Tuning a nanobody against the protease Prp

The target is the ribosomal processing cysteine protease Prp from Candidatus Faeciplasma, possibly one domain of it: MIRAEFRVTGSGSYKGFSVKGHSGYAEAGSDIVCASVSSAVMLTVNTATEHFGVKLKLKSSDGDIECGVEEITQMSDKLIDSLRAHLSMVAEEFPGYLKVNISEV

The starting binder is a nanobody of 117 residues, numbered here in plain sequence order: QVQLQESGGGLVQPGGSLRLSCAASGSVSRFFRSGWYRQAPGKQRELVAAIYGDGFTYYADSVKGRFTISRDNAKNTVYLQMNSLKPEDTAVYYCTAELPSEDYRYWGQGTQVTVSS

Backbone model:
Amino acid sequence: MIRAEFRVTGSGSYKGFSVKGHSGYAEAGSDIVCASVSSAVMLTVNTATEHFGVKLKLKSSDGDIECGVEEITQMSDKLIDSLRAHLSMVAEEFPGYLKVNISEV
Amino acid sequence: QVQLQESGGGLVQPGGSLRLSCAASGSVSRFFRSGWYRQAPGKQRELVAAIYGDGFTYYADSVKGRFTISRDNAKNTVYLQMNSLKPEDTAVYYCTAELPSEDYRYWGQGTQVTVSS
């Protein structure tokens, strides 16, 4: 199961997100759940940094992704929420392979 | 332009319930995010609950399982059902709304909630 955790501050703004684990839907290279999640994350991060100047700190290790927002803006909130909304739709389509949560930090 | 008006606050005993309402004037069917914040005397304003345009909900850990946020699109109204109230829930509660097209958070004037014996 892939776990997507979206972190919010006490003011409700997104501080970052993490994507960890493996879906177990299919083998690597054929796993449409893993591919959908990876593609959505890459699109979001690239759009945010390359087109909107959003300041993100990204770490990747063993297929796990950790992303922090260095400077919170309404633009960073809207872009990260677009990822959450999209992954929520993927999670509904593939029950048990992806879980999406928001947590306070 | 959006204006928000809260109602439903008041005095309640511990363990009691209140339902807050936030009526919005203007177009509210397309909010990016709407929610409830609270501020106790001497404390920072904190997010209590939020509802997003796709219906996704968020709750602060301190209220999870006791509070429920919901939206009635036909009435342009966001609700906060508060159950099992504790003295620690005493605060001024503010509703908020953020539009997809604007970099601005609209605020209501606030409604007092007091939980005491």

The site has a helical part, which includes target residues Q74, D77, K78, D81 and R84, a strand surface with V8, V100, I102 and E104, and a loop running from G10 to Y14. Every structure here is computed, and every change in binding reflects how a structure prediction model rates that variant's interface, with nothing measured.

At the start, the binder's CDR1 and CDR3 face the helical part, CDR2 spans the helix and strands, and framework residues Y37 and L47 hydrogen bond to the target loop. Each candidate is built on and compared with the template, meaning the best design so far. All mutations are in the binder.

The first candidate is R33K/Y58K, and predicted affinity falls sharply. In the template, R33 of CDR1 forms a salt bridge with target D77 and a hydrogen bond to the backbone of G12, while Y58 of CDR2 rests on target V8 and I102. The model cannot place the variant with confidence. Lysine has fewer hydrogen bond donors than arginine and is a poor substitute for a ring on a nonpolar patch, so either change could be responsible.

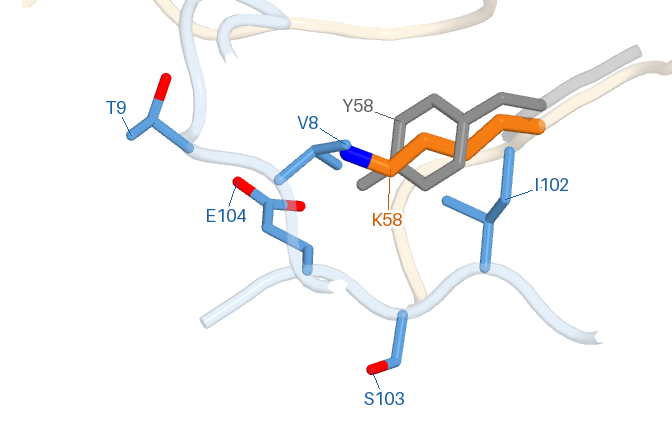
Y58K near target V8, I102 and E104, with the old side chain gray, the new one orange and the target's residues blue. Dashes in these pictures mark polar contacts in a single prediction; the description keeps to bonds found in a majority of the models.

With D54Y/F56Y/E102G, computed binding goes far down, again without a reliable pose. In CDR2, D54 pairs with target R84 and F56 lies against R84 and I102. In CDR3, E102 bonds to target K78 through its backbone. Tyrosine cannot keep the salt bridge, and glycine may loosen the loop, but the effects cannot be separated.

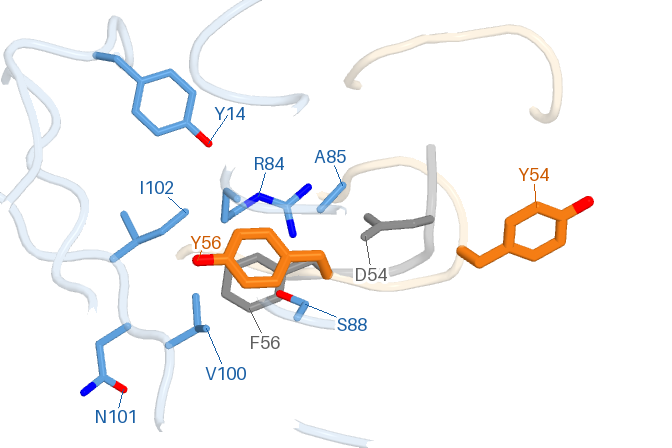
F56Y and D54Y laid onto the template's pose, near target R84, V100 and I102.

Y52Q/D103Y gives a much lower predicted affinity. Binder Y52, in CDR2, sits against target D81, and D103, in CDR3, makes a salt bridge with K78. The pair of mutations removes a ring from one place and a negative charge from another, and leaves no dependable complex to inspect.

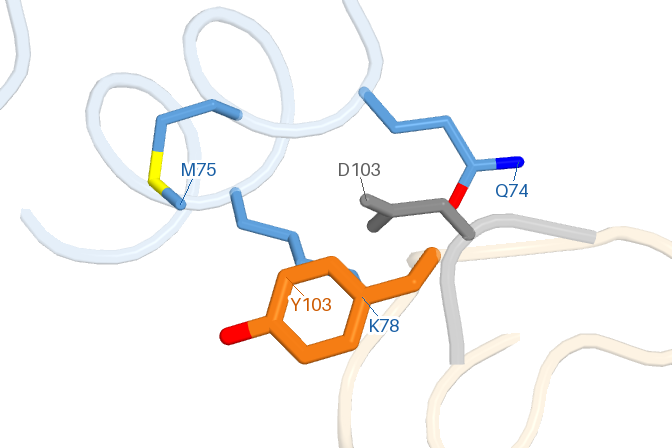
D103Y laid onto the template's pose, near target Q74, M75 and K78.

Next comes P100Y in CDR3, and predicted affinity rises. Tyrosine keeps the backbone hydrogen bond that proline makes to target K78, and elsewhere binder Y52 gains a contact with target Y14. The new ring has no clear partner in this structure, so the contacts do not fully explain the gain. P100Y enters the template.

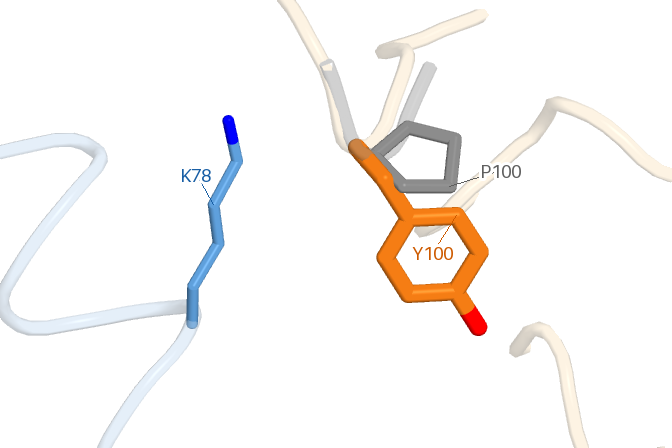
P100Y beside target K78.

For V28I/L99F/S101D, computed binding goes up. Position 28, in CDR1, makes no lasting contact with either side chain. In CDR3, F99 keeps leucine's backbone bond to target K78, while D101 gives up the faint touch that serine has with it. Nearby, binder Y100 now leans on K78, and Y104 loses a backbone bond to target Q74. The loop may be settling differently, though no single mutation can take the credit. All three are carried forward.

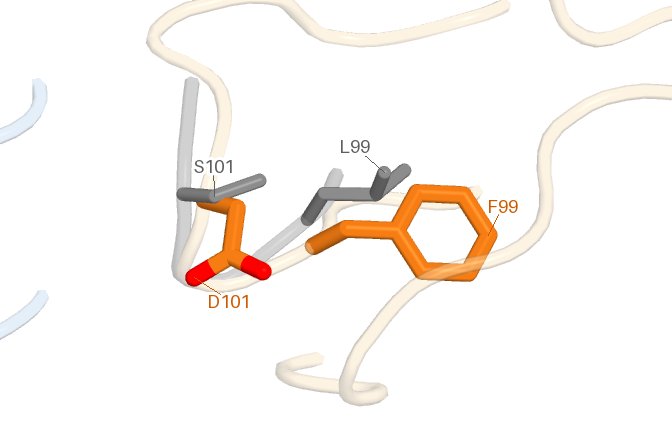
L99F and S101D, with no target residue close enough to be drawn.

Predicted affinity is higher with F32Y/R105K. In CDR1, Y32 stays against target K78 and D81 but drops phenylalanine's contact with D77. In CDR3, K105 only grazes S11 and Q74, where arginine bonds to the S11 backbone.

The interface also shifts elsewhere. Binder L47 meets target G12, and framework D61 gains a backbone bond to target E104, although this brings like charges close. Binder Y58 loses a hydrogen bond to E104, F99 its bond to K78, and D103 its packing against Q74. This mixed exchange offers no clear reason for the improvement. Both mutations join the template.

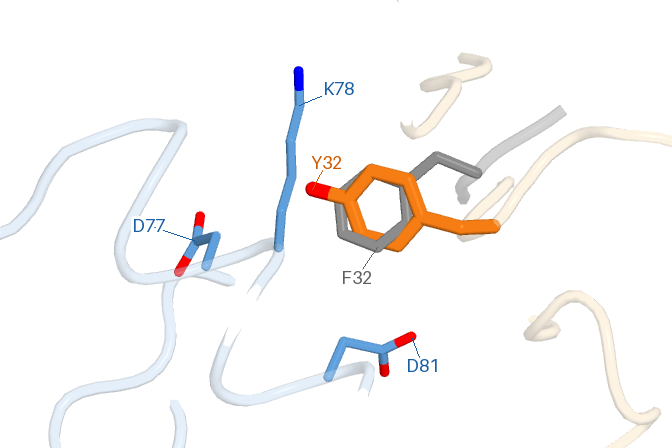
F32Y beside target D77, K78 and D81.

Y58L follows, and predicted affinity falls steeply. Leucine still reaches target V8 but no longer I102. Binder F56 also loses target V100, and D61 loses its bond to E104, while the contacts around the target loop rearrange. Being nonpolar is apparently not enough here: a broad, flat ring probably spans the neighboring strands in a way that a shorter, branched side chain cannot.

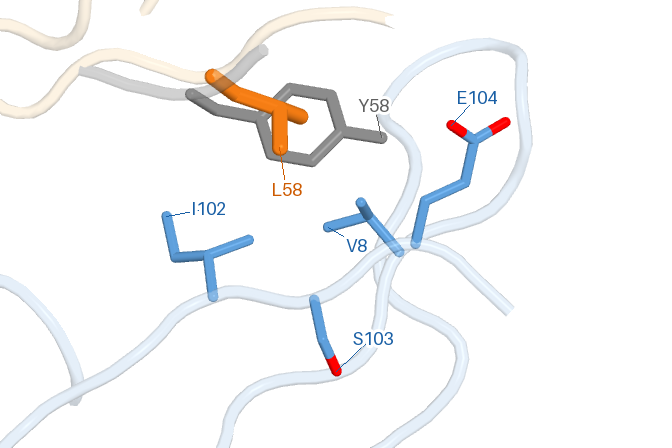
Y58L near target V8, I102, S103 and E104.

With R33Y/Y52F, predicted affinity is far lower, and the model finds no convincing placement. Binder Y52 by now touches target D81, R84 and I102, and phenylalanine removes only its hydroxyl. Tyrosine at 33 is the more drastic change, since it cannot form arginine's salt bridge with target D77. That makes it the likelier cause, though it is not tested alone.

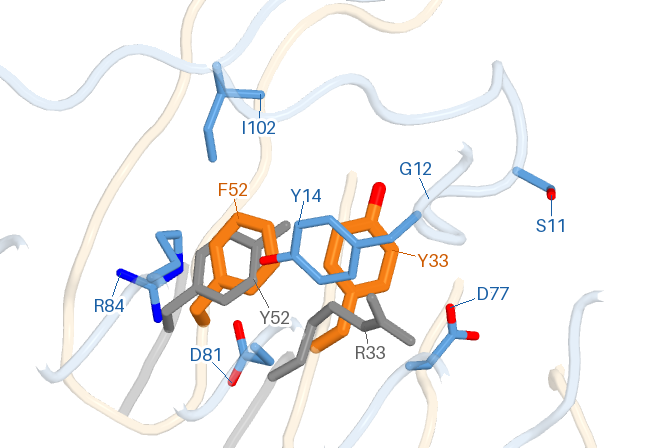
Y52F and R33Y near target G12, Y14, D77, D81 and R84.

Y58F leaves computed binding about the same. Phenylalanine keeps target V8 and I102 and also touches S103 and E104. Set beside the leucine result, this suggests that the ring does the work at position 58 and the hydroxyl is dispensable. The template keeps its tyrosine.

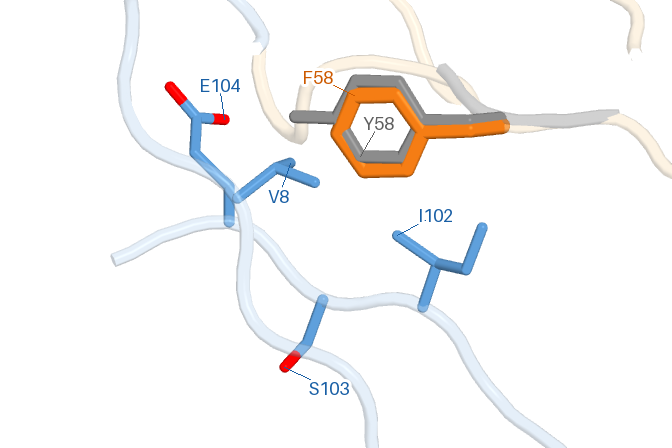
Y58F near target V8, I102, S103 and E104.

The candidate D54Y/Y104I sends computed binding far down, with no trustworthy pose. Binder Y104, in CDR3, only brushes target Q74, whereas D54 holds the salt bridge to R84. Both candidates containing D54Y fare badly, which points to that charge pair, although Y104 might help shape its loop.

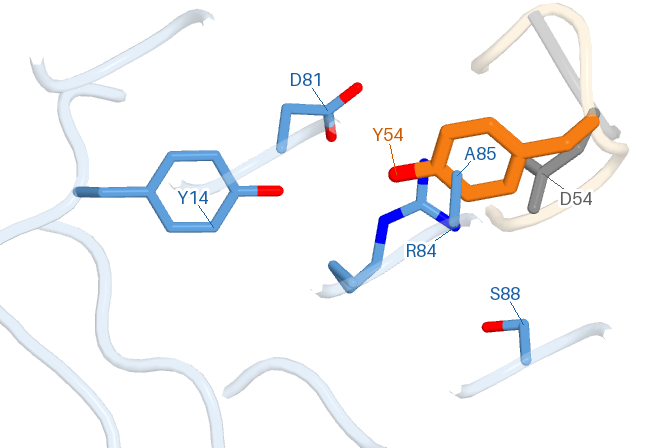
D54Y laid onto the template's pose, near target D81, R84 and S88.

With Y100F, predicted affinity is essentially unchanged. In the current template, Y100 bonds to target K78 through its backbone, lies against that lysine, and makes a hydrogen bond to D81. Phenylalanine loses only the bond to D81, which therefore seems to add little. The template stays as it is.

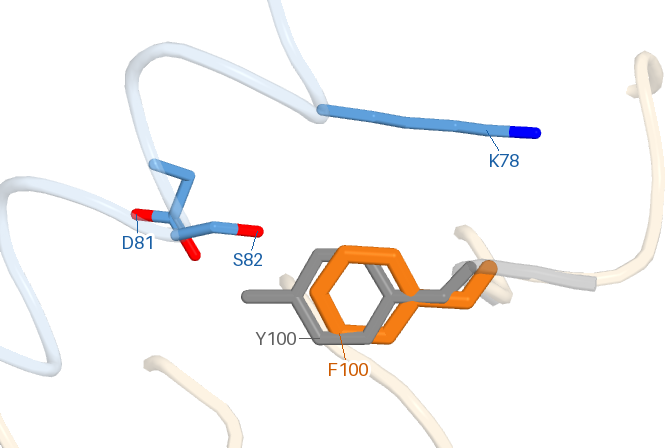
Y100F near target K78, D81 and S82.

Y100P restores the starting residue, and predicted affinity falls. The backbone bond to target K78 survives, but the packing against it and the bond to D81 are gone. A close approach between binder E98 and target D77, both negative, also disappears, without making up the difference. Since phenylalanine manages without D81, the missing ring is the likely cost. Lysine has a long hydrocarbon stem that an aromatic face can cover.

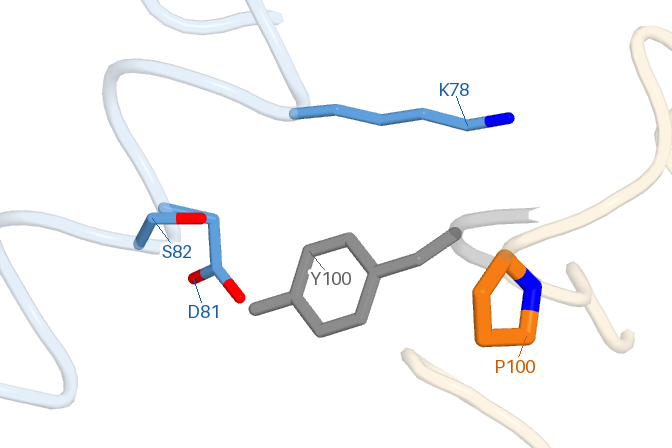
Y100P near target K78, D81 and S82.

For Y32H/Y100L/K105H, predicted affinity is much lower and the binder's position becomes uncertain. Binder Y32 and Y100 both lie against target K78 and both contact D81, while K105 hardly meets the target. Shrinking both tyrosines at once plausibly weakens the hold on the helix, but the share of each mutation is unknown.

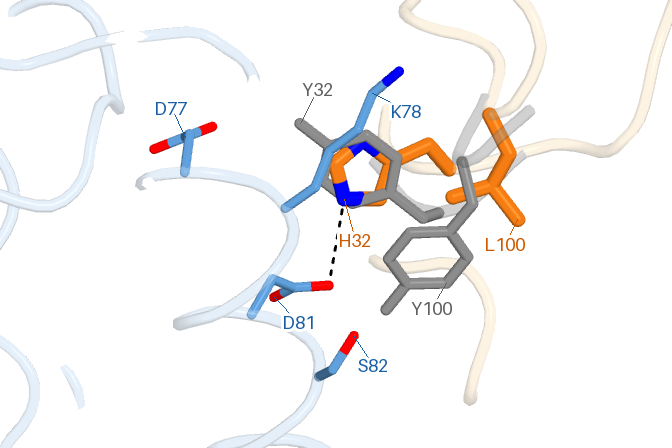
Y32H and Y100L near target D77, K78, D81 and S82.

Computed binding goes down with Y100T. Like proline, threonine keeps only the backbone bond to target K78, and binder D61 also loses its bond to E104. Threonine lacks proline's backbone constraint and still falls short, which supports the idea that this position benefits from a ring.

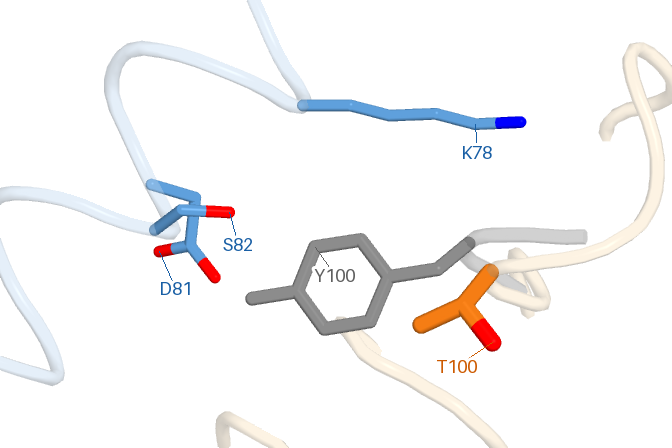
Y100T near target K78, D81 and S82.

With D103G, predicted affinity falls a long way. The binder's aspartate makes a backbone bond to target Q74 as well as the salt bridge with K78, and glycine retains just a glancing contact with Q74. This single mutation shows how much the prediction depends on D103. The lost charge pair is the obvious explanation, and added flexibility in CDR3 may contribute.

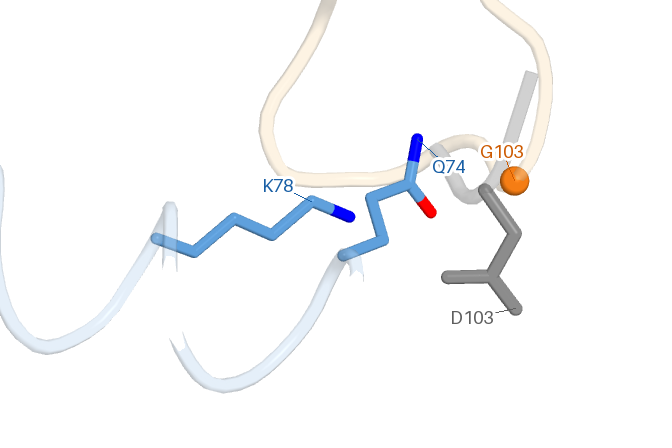
D103G near target Q74 and K78.

Y32F/Y100E/D103N makes predicted affinity much lower. F32 regains the contact with target D77, and E100 keeps only the backbone bond to K78, forming no salt bridge despite its charge. N103 touches Q74 and hydrogen bonds to K78, but cannot pair charges with it. Elsewhere, binder Y52 reaches Y14, F99 regains its bond to K78, and D61 loses its bond to E104. The drop fits the loss of both the ring at 100 and the charge at 103, without isolating either.

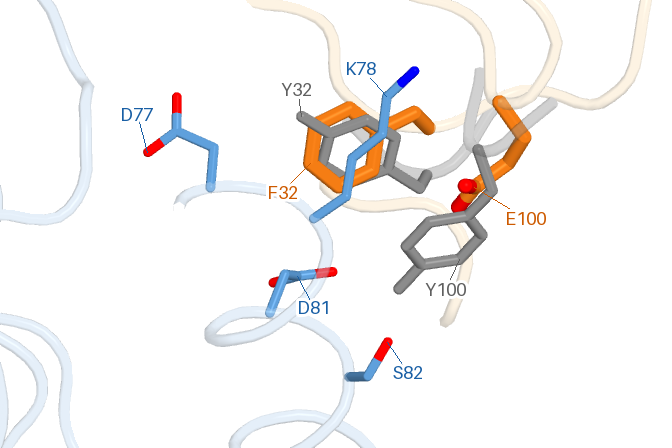
Y32F and Y100E near target D77, K78, D81 and S82.

Under D103F/Y104L, computed binding goes down heavily, and no pose is well supported. Phenylalanine cannot reproduce the salt bridge from D103 to target K78, while leucine replaces a tyrosine that only skims Q74. Although the mutations come together, the result agrees with every other replacement of D103.

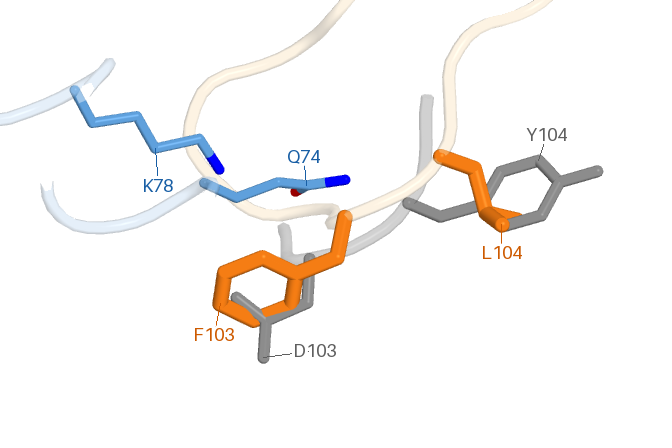
D103F and Y104L near target Q74 and K78.

With Y32F/F56Y/Y100A, predicted affinity is lower. F32 again adds target D77 to its contacts. Y56 keeps R84 and I102 and gains a hydrogen bond to the I102 backbone, but loses target V100. A100 retains only the backbone bond to K78. The decline resembles those with proline or threonine at 100, so the missing ring could account for it, leaving the other two mutations unresolved.

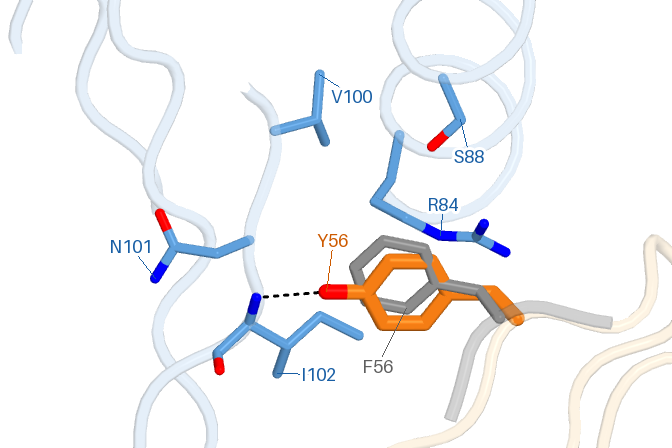
F56Y near target R84, V100 and I102.

The best design overall carries V28I/F32Y/L99F/P100Y/S101D/R105K. Its predicted affinity is far higher than that of the starting nanobody, and the model is moderately confident in its interface. Its sequence is: QVQLQESGGGLVQPGGSLRLSCAASGSISRFYRSGWYRQAPGKQRELVAAIYGDGFTYYADSVKGRFTISRDNAKNTVYLQMNSLKPEDTAVYYCTAEFYDEDYKYWGQGTQVTVSS

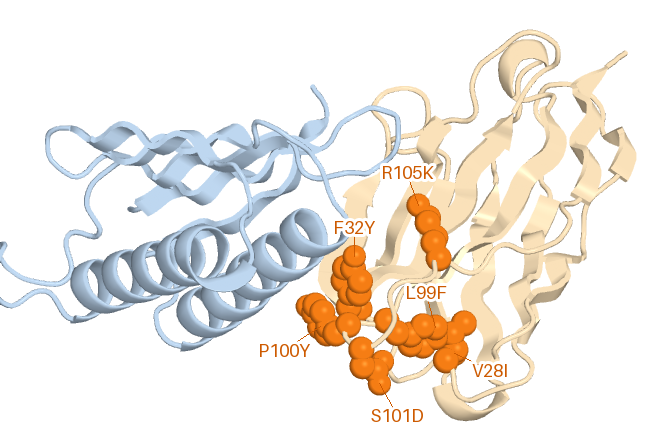
The whole final complex, with the target pale blue, the binder pale orange and the side chains that differ from the start as orange spheres.

Against this target, the predictions favor a binder that meets the helix with complementary charges and aromatic rings. Target K78 is the hub, receiving backbone bonds from binder positions 100 and 102 and a salt bridge from D103. Aspartate at 103 has the clearest support among the charges. R33 opposite target D77 and D54 opposite R84 also look worth keeping, though they are only ever changed alongside other residues.

Positions 58 and 100 favor a ring, either tyrosine or phenylalanine, the first covering target V8 and I102 and the second lying along K78. The best design also has rings at 32, 52 and 56, and framework Y37 and L47 hold the target loop, but their individual worth is untested. The predictions argue against removing the salt bridges, putting leucine at 58 or a small side chain at 100, and counting on a new hydrogen bond to make up for a lost ring.